Tuning a nanobody against macrophage migration inhibitory factor

The target is macrophage migration inhibitory factor (MIF) from Kandleria: MPFLRFTTNRTLTLQQDRKLKEAAGKVISLFPGKSERALMMHIEDNQIMYYQGDEQDAMYVDCKIYRHANKEERQAFTEALMDKVEEITAIPKSNIYLTIQEFDEFGFNGKLNG

The starting nanobody, numbered sequentially along its chain, is: QVQLQESGGGLVQAGGSLRLSCAASGNILKNNYMGWYRQAPGKEREFVAGIFRDFTNEADSVKGRFTISRDNAKNTVYLQMNSLKPEDTAVYYCAAFSLKELEWYWGQGTQVTVSS

Computed backbone of the complex, before any changes:
């Protein structure tokens, strides 16, 4: 059960939103037992963001997953997704932050699982 | 298209060793995720080992006995399998996830049979 949130100060087109959705759905498969079928995602564009004290184009990617992934999986996920965000949005990778939170307990399908 | 070919499988006595190789077409290995998976008859395919950059991991059931590695110059990923047990009997698959294409590629598999 993964959740992804993309937050940016850019205005994204519908095509860019769709490409981010498609990329996220593919990249999540690097985590064992995760797939696009279980993926929930949220895209927040036109947000007020500052980076290095300025109104630079920026993107924050918040990744929340049930249970744990291995280091090589988390590393590959991060690099793949950051590359795709840059490709799709033209936001340079140096202006992209990504975090991964792993949860022992996760509510889904009407229950707390874990 | 990326093609993966496993080799090095066979019949071995319990306690023995095998080294599996996965040769890849193209320059896929250096910048992509690579993994070994296995499937025993009647069971689901399971993770055995993974490598990305200098990060490696082996599944708990094989940790300390199996080691994943790669040789980028030869475009080959290896699985060194030591202290083999009958429960390691399975078809072993090499897999790659292309970070550029966001696609999985699978080999055809190689049989490993560990006799008592």
């Amino acid at each position: 059960m993964p959740f992804l949130r993309f937050t940016t100060n850019r205005t994204l087109t519908l095509q860019q939103d769709r490409k981010l959705k498609e990329a996220a759905g593919k990249v999540i498969s690097l985590f064992p037992g995760k797939s696009e079928r279980a993926l929930m995602m949220h895209i927040e564009d036109n947000q007020i963001m500052y980076y290095q004290g300025d109104e630079q184009d920026a993107m924050y990617v918040d990744c929340k997953i049930y249970r744990h992934a291995n280091k090589e999986e988390r590393q590959a996920f991060t690099e793949a997704l950051m590359d795709k965000v840059e490709e799709i949005t033209a936001i340079p990778k140096s202006n992209i932050y990504l975090t991964i939170q792993e949860f022992d307990e996760f509510g889904f399908n009407g229950k707390l699982n874990g | 298209q990326v093609q993966l070919q496993e080799s090095g499988g066979g019949l071995v006595q319990a306690g023995g060793s095998l080294r599996l190789s996965c040769a890849a077409s193209g320059n896929i290995l250096k910048n992509n995720y690579m993994g070994w998976y296995r499937q025993a008859p009647g069971k689901e395919r399971e993770f055995v080992a993974g490598i990305f950059r200098d990060f490696t991991n082996e599944a708990d059931s094989v940790k300390g006995r199996f080691t994943i590695s790669r040789d980028n110059a030869k475009n080959t990923v290896y699985l060194q399998m030591n202290s083999l047990k009958p429960e390691d009997t399975a078809v072993y698959y090499c897999a790659a996830f292309s970070l550029k294409e966001l696609e999985w590629y699978w080999g055809q598999g190689t049989q490993v049979t560990v006799s008592s």

Every structure and binding outcome here is a computed prediction, and none has been measured.

Does a nanobody with threonine in place of Ile51 and tyrosine in place of Arg53 bind about as well as the starting design? No, it is predicted to bind worse, so the start remains the running best. Both positions lie in the binder's CDR2 loop, where residue 51 only grazes the target's Glu72 before and after. Arg53 forms a salt bridge with the target's Glu79, while tyrosine lies against that glutamate and offers a hydrogen bond. Losing the charge pair is a plausible cost, though the two mutations cannot be separated.

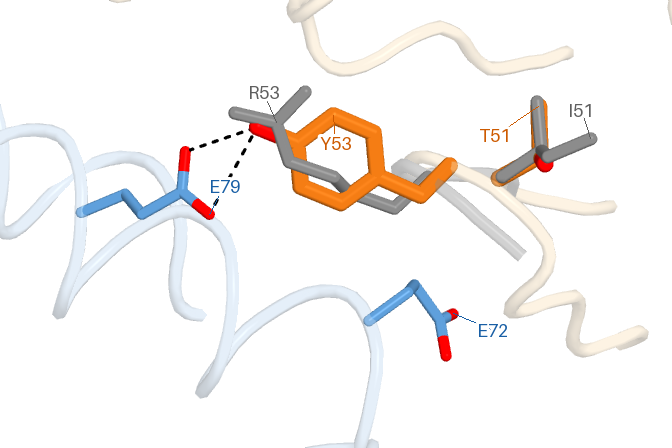
Tyrosine in place of Arg53 and threonine in place of Ile51 near the target's Glu72 and Glu79, with old side chains gray, new ones orange and target residues blue. Only one of the repeated predictions is pictured each time, with dashes for its possible hydrogen bonds; only those that persist from model to model count as bonds in the text.

How does serine in place of Thr56 affect the favourability of binding? It goes up in the prediction, and this variant becomes the running best. The mutation removes a methyl group from CDR2 and keeps the hydroxyl. Either residue only brushes the target's Glu72, so the contacts do not explain the gain.

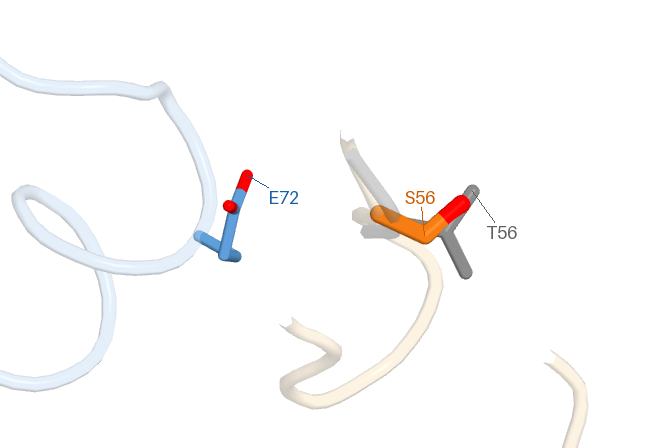
Serine in place of Thr56, beside the target's Glu72.

Does the binder attach better with tyrosine in place of Phe55? No, it is expected to attach about as before, and Phe55 stays. Both rings rest against Lys71, Glu72 and Gln75 on a target helix. The shared aromatic ring seems to do the work, with the added hydroxyl simply tolerated.

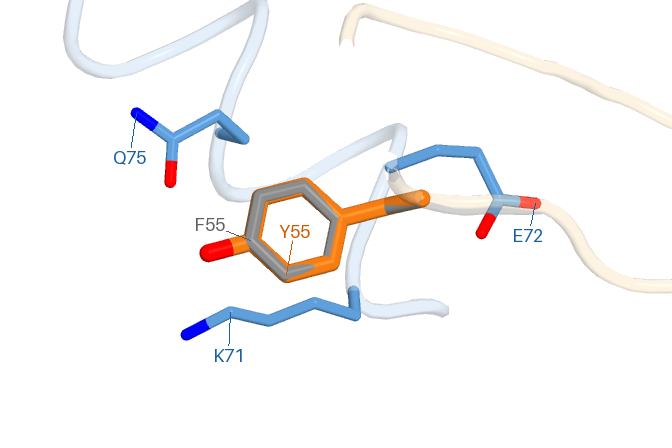
Tyrosine in place of Phe55, with the target's Lys71, Glu72 and Gln75.

True or false: does lysine in place of Arg53 strengthen binding? False; predicted binding is essentially unchanged, and the running best keeps its arginine. Lysine preserves the salt bridge to the target's Glu79 and adds some packing against it. Either positively charged side chain appears to serve here.

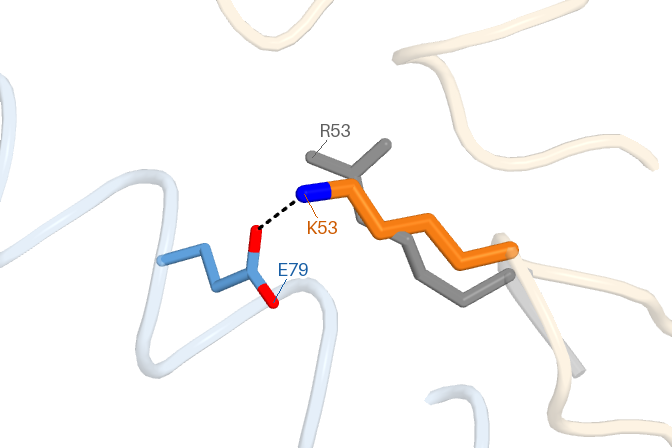
Lysine in place of Arg53, next to the target's Glu79.

Is binding impaired by glutamine in place of Gly50? Yes, the model has it impaired, and glycine stays. This CDR2 glycine hardly reaches the target's Glu72, whereas glutamine presses against Asn70 and Glu72 and hydrogen bonds to Asn70 and Glu73. The binder's Ser56 and Asn57 also gain backbone hydrogen bonds to Glu72. However, Asn57 loses its hold on the target's Asn70, and the binder's Tyr33 loses Glu73. The new side chain may be crowding out neighbours that were already well placed.

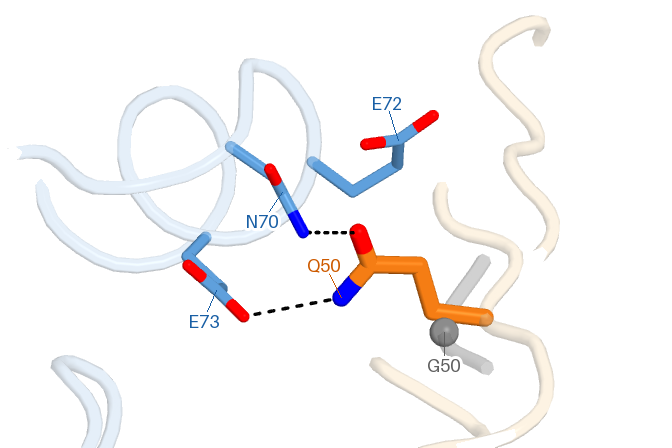
Glutamine in place of Gly50, among the target's Asn70, Glu72 and Glu73.

Is binding about equal with asparagine in place of Ile51, threonine in place of Phe52, serine in place of Asn57 and leucine in place of Glu103? No, it is predicted to be far worse, and the set is dropped. The Phe52 ring spans the target's Glu72, Gln75, Ala76 and Glu79; the smaller threonine hydrogen bonds to Gln75 but no longer reaches Ala76 or Glu79. In CDR3, leucine gives up Glu103's salt bridge to the target's Lys26. Residue 57 trades the target's Asn70 for a hydrogen bond to Glu72, and residue 51 stays marginal. The binder's Asp54 also ends up near the like-charged Glu79. The lost ring and salt bridge are likely culprits, but neither is tested alone.

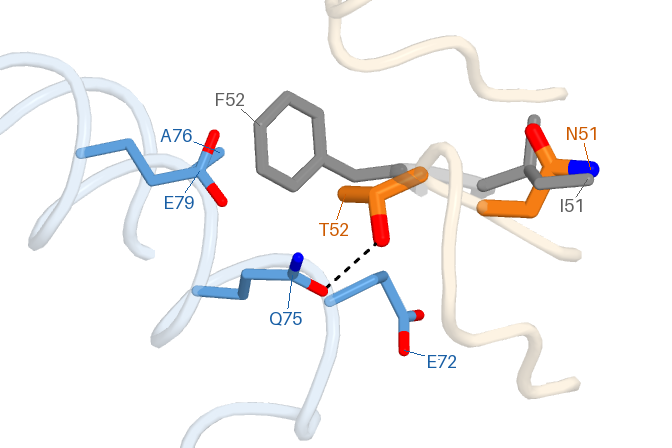
Threonine in place of Phe52 and asparagine in place of Ile51, with the target's Glu72, Gln75, Ala76 and Glu79.

What does leucine in place of Lys100 do to the favourability of binding? The computed outcome is about the same, so the lysine stays. This CDR3 residue makes a backbone hydrogen bond to the target's Lys84, which fades to a glancing contact with leucine. Neither that bond nor the positive charge seems essential.

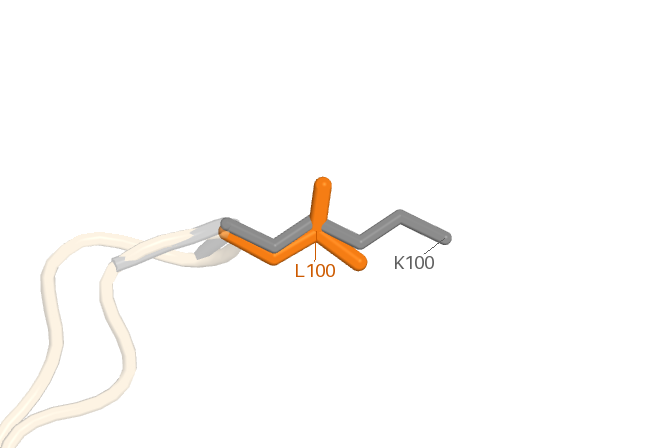
Leucine in place of Lys100, with no target residue close enough to be drawn.

Does the binder hold on better with isoleucine in place of Phe52, leucine in place of Phe97, isoleucine in place of Leu99 and phenylalanine in place of Leu102? No, predicted binding is far weaker, and none is kept. In the running best, Phe52 lies along the target's Glu72 to Glu79 stretch, Phe97 meets Lys26 and Leu30, Leu99 meets Glu79 and Ala80, and Leu102 covers Ala23, Lys26, Val27 and Lys84. The variant cannot be placed reliably, so there are no new contacts to read. All four replacements are hydrophobic, which suggests that shape matters as well as greasiness somewhere in this group.

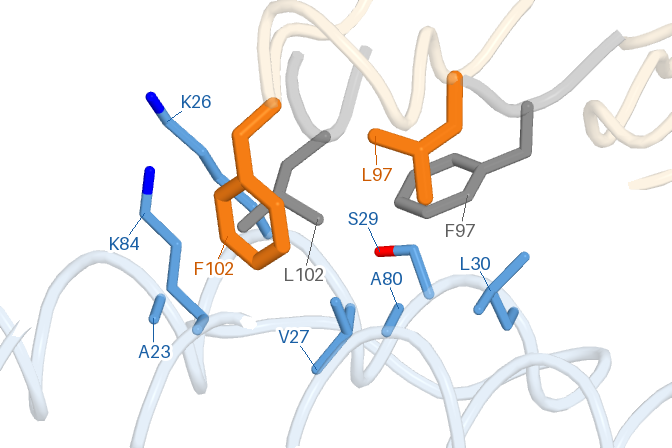
Phenylalanine in place of Leu102 and leucine in place of Phe97, near target residues including Ala23, Lys26, Val27, Leu30 and Lys84.

True or false: is binding strengthened by lysine in place of Arg53, tyrosine in place of Phe55, threonine in place of Asn57 and isoleucine in place of Ser98? True, predicted binding improves, and all four enter the running best. Lys53 keeps the salt bridge to the target's Glu79, and Tyr55 keeps the ring contacts. Thr57 still rests on the target's Asn70 but hydrogen bonds to Glu72 instead. Residue 98 in CDR3 has no lasting target contact in either form, though its neighbour Leu99 now reaches the target's Ala76. Since the first two mutations make little difference individually, the gain may come from position 57, position 98 or the combination.

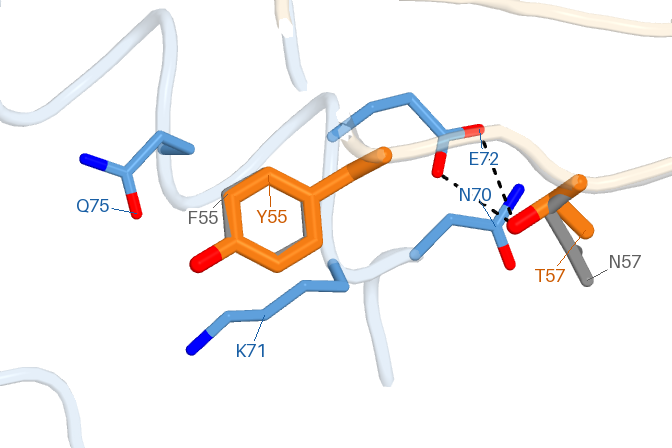
Tyrosine in place of Phe55 and threonine in place of Asn57, with the target's Asn70, Lys71, Glu72 and Gln75.

Does binding suffer with arginine in place of Tyr33, arginine in place of Lys53, threonine in place of Ser56 and asparagine in place of Thr57? Yes, it is predicted to suffer badly, and the running best stands. Tyr33, in CDR1, spans the target's Leu30, Glu72 and Glu73. Arginine there pairs with Glu73 and touches Leu30 and Pro32, and the whole binder shifts. Arg53 pairs with Glu72 instead of Glu79, Asn57 moves to Pro32, and Thr56 loses touch. The binder's Phe52 slips off Gln75 and Glu79, and Tyr55 leaves Lys71. The other three mutations restore residues from the starting design, so suspicion falls on Arg33, although it is not isolated.

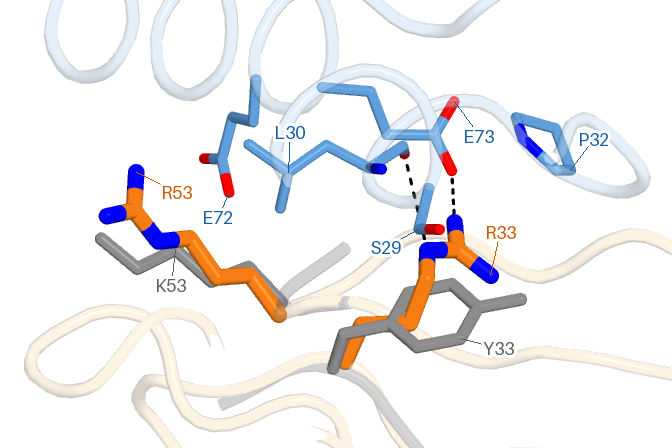
Arginines in place of Tyr33 and Lys53, with the old binder laid onto the new pose, near the target's Ser29, Leu30, Pro32, Glu72 and Glu73.

Does a variant with tryptophan in place of Phe52, glycine in place of Ser56, valine in place of Phe97 and methionine in place of Leu102 match the running best? No, it is expected to bind far worse and is set aside. The model finds no dependable way to seat it on the target. The mutations enlarge the ring lying over the target's Ala76, shrink the side chain on Leu30 and reshape the one on Ala23, while glycine may loosen CDR2. Any of these could spoil the fit.

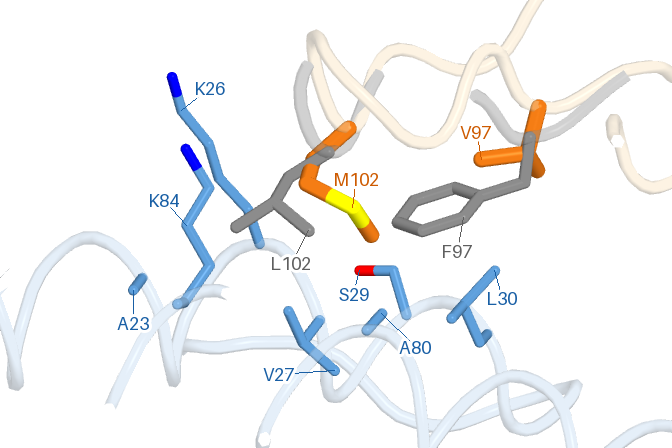
Methionine in place of Leu102 and valine in place of Phe97, near target residues including Ala23, Lys26, Val27, Leu30 and Lys84.

How is the favourability of binding affected by glycine in place of Asp54? It is essentially unaffected in the model, and aspartate stays. Neither residue makes a sustained contact with the target, which may be why this CDR2 position can shed its side chain and charge at no evident cost.

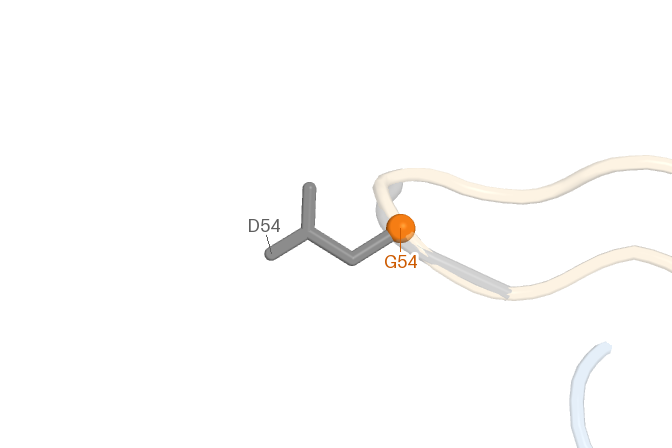
Glycine in place of Asp54, with no target residue near enough to show.

Does the binder attach better with valine in place of both its Leu29 and its Met34? Yes, it is predicted to attach better, and this becomes the running best. Neither CDR1 position has a steady contact with the target before or after, and the binder's Leu99 actually loses its contact with the target's Ala76. The smaller side chains might change how the loop settles, but the contacts offer no explanation.

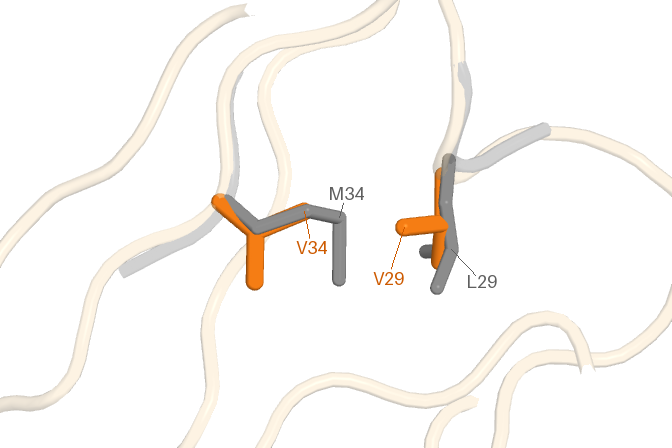
Valines in place of the binder's Leu29 and Met34, with no target residue close enough to be drawn.

True or false: does lysine in place of Gly50 strengthen binding? False; predicted binding gets much weaker, and glycine stays. Where glycine just skims the target's Glu72, lysine lies against Glu72 and Glu73 and forms a salt bridge with the latter. The binder's Tyr33 and Leu102 pick up the target's Ala76 and Val27, respectively, while Trp104 loses its packing on Ser29. With glutamine also faring worse, the likely lesson is that this spot has little room for a long side chain, even one with an attractive charge.

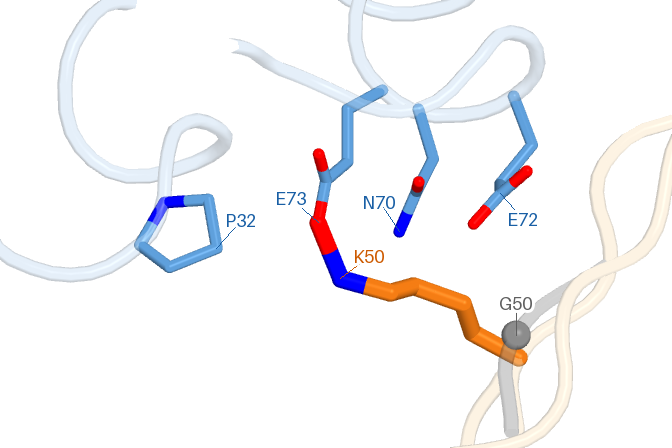
Lysine in place of Gly50, with the target's Pro32, Asn70, Glu72 and Glu73.

Is binding impaired by aspartate in place of Thr57? Yes, it is predicted to weaken, so threonine stays. Aspartate still touches the target's Asn70, but it replaces a hydrogen bond to Glu72 with a negative charge close to that glutamate. Repulsion is the probable cause, and a new contact between the binder's Leu102 and the target's Val27 does not make up for it.

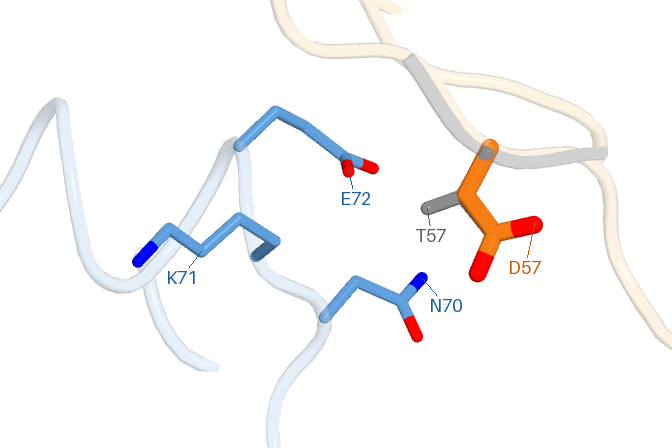
Aspartate in place of Thr57, near the target's Asn70, Lys71 and Glu72.

Is binding about equal with asparagine in place of Leu102? No, the variant is computed to bind far worse, and leucine stays. Leu102 sits on the target's Ala23 and against Lys26 and Lys84. Asparagine keeps the lysine contacts but loses Ala23, while the binder's Phe97 gains Lys26 and Val27. An alanine flanked by the hydrocarbon stems of lysines makes a greasy patch, which probably suits leucine much better than a polar amide.

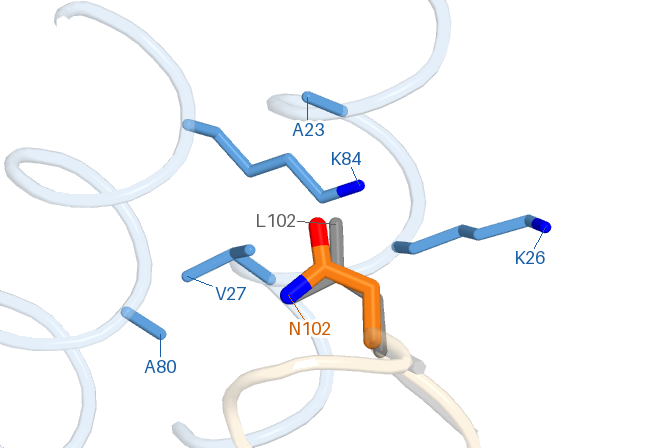
Asparagine in place of Leu102, with the target's Ala23, Lys26, Val27, Ala80 and Lys84.

What happens to the favourability of binding with glycine in place of Phe52, phenylalanine in place of Tyr55, isoleucine in place of Leu99 and asparagine in place of Leu102? It drops sharply in the prediction, and the running best is unchanged. No trustworthy bound arrangement emerges. Asn102 is already costly alone, and glycine strips away the ring covering the target's Glu72, Gln75, Ala76 and Glu79. Phe55 is probably harmless, given the earlier swap, while the effect of Ile99 beside the target's Glu79 and Ala80 cannot be separated out.

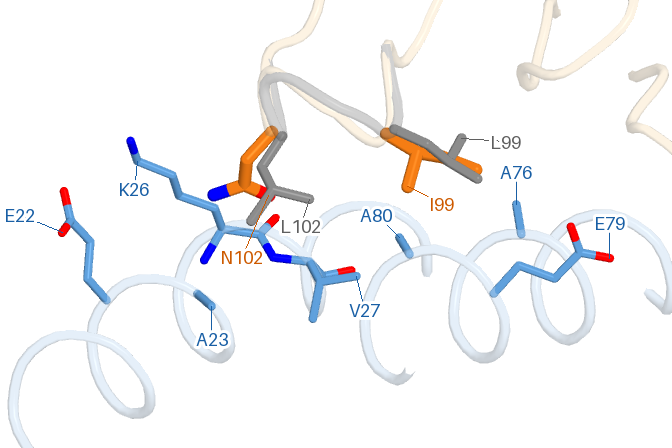
Asparagine in place of Leu102 and isoleucine in place of Leu99, laid onto the earlier design's pose, near target residues including Ala23, Lys26, Glu79 and Ala80.

Does the binder attach better with serine in place of Thr57? No, it is expected to attach about as before, and threonine stays. Serine keeps the packing on the target's Asn70 and the hydrogen bond to Glu72, and adds a hydrogen bond to Asn70. The binder's Tyr33, Phe97 and Leu102 each gain a contact too, without clear benefit. A small side chain with a hydroxyl seems sufficient here.

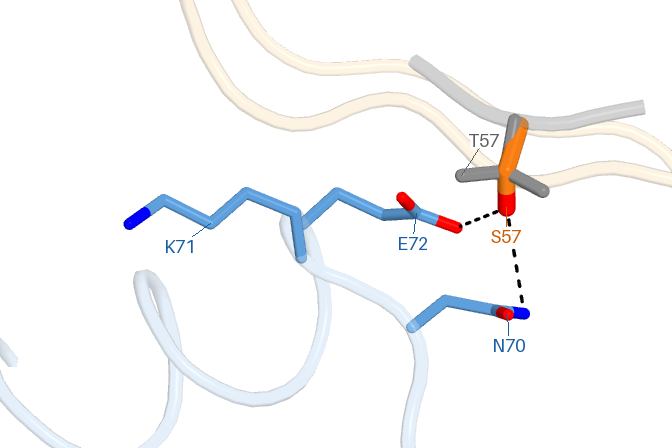
Serine in place of Thr57, with the target's Asn70, Lys71 and Glu72.

The best design overall carries Val29, Val34, Lys53, Tyr55, Ser56, Thr57 and Ile98. It is predicted to bind far better than the start, with a confidently modelled interface.

Its sequence is: QVQLQESGGGLVQAGGSLRLSCAASGNIVKNNYVGWYRQAPGKEREFVAGIFKDYSTEADSVKGRFTISRDNAKNTVYLQMNSLKPEDTAVYYCAAFILKELEWYWGQGTQVTVSS

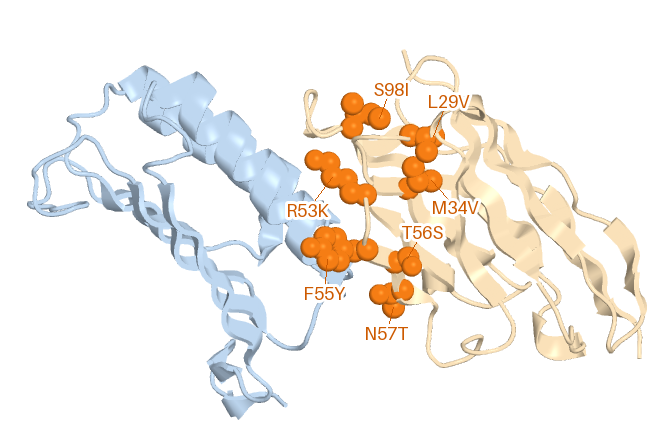
The whole final complex, with the target pale blue, the binder pale orange and side chains that differ from the start as orange spheres.

Along the target's Asn70 to Glu79 stretch, the predictions favor aromatic rings at binder positions 33, 52 and 55, lysine or arginine at 53 to pair with Glu79, and threonine or serine at 57 to hydrogen bond with Glu72. In CDR3, they favor Leu102 on the target's Ala23 patch, along with Phe97 and Trp104 on Leu30, Leu99 on Ala80, and Glu103 paired with Lys26. The evidence for Leu102 is direct, whereas Tyr33, Phe52, Phe97, Leu99 and Glu103 change only in groups, and Trp104 is never varied. Serine at 56 and the valine pair at 29 and 34 also help predicted binding, for reasons the contacts do not reveal.

The predictions argue against long side chains at binder position 50, a negative charge at 57, a polar residue such as asparagine at 102, and reshaping several of the main hydrophobic contacts at once. On this target, a new hydrogen bond or salt bridge is not expected to pay if it disturbs the packing around it.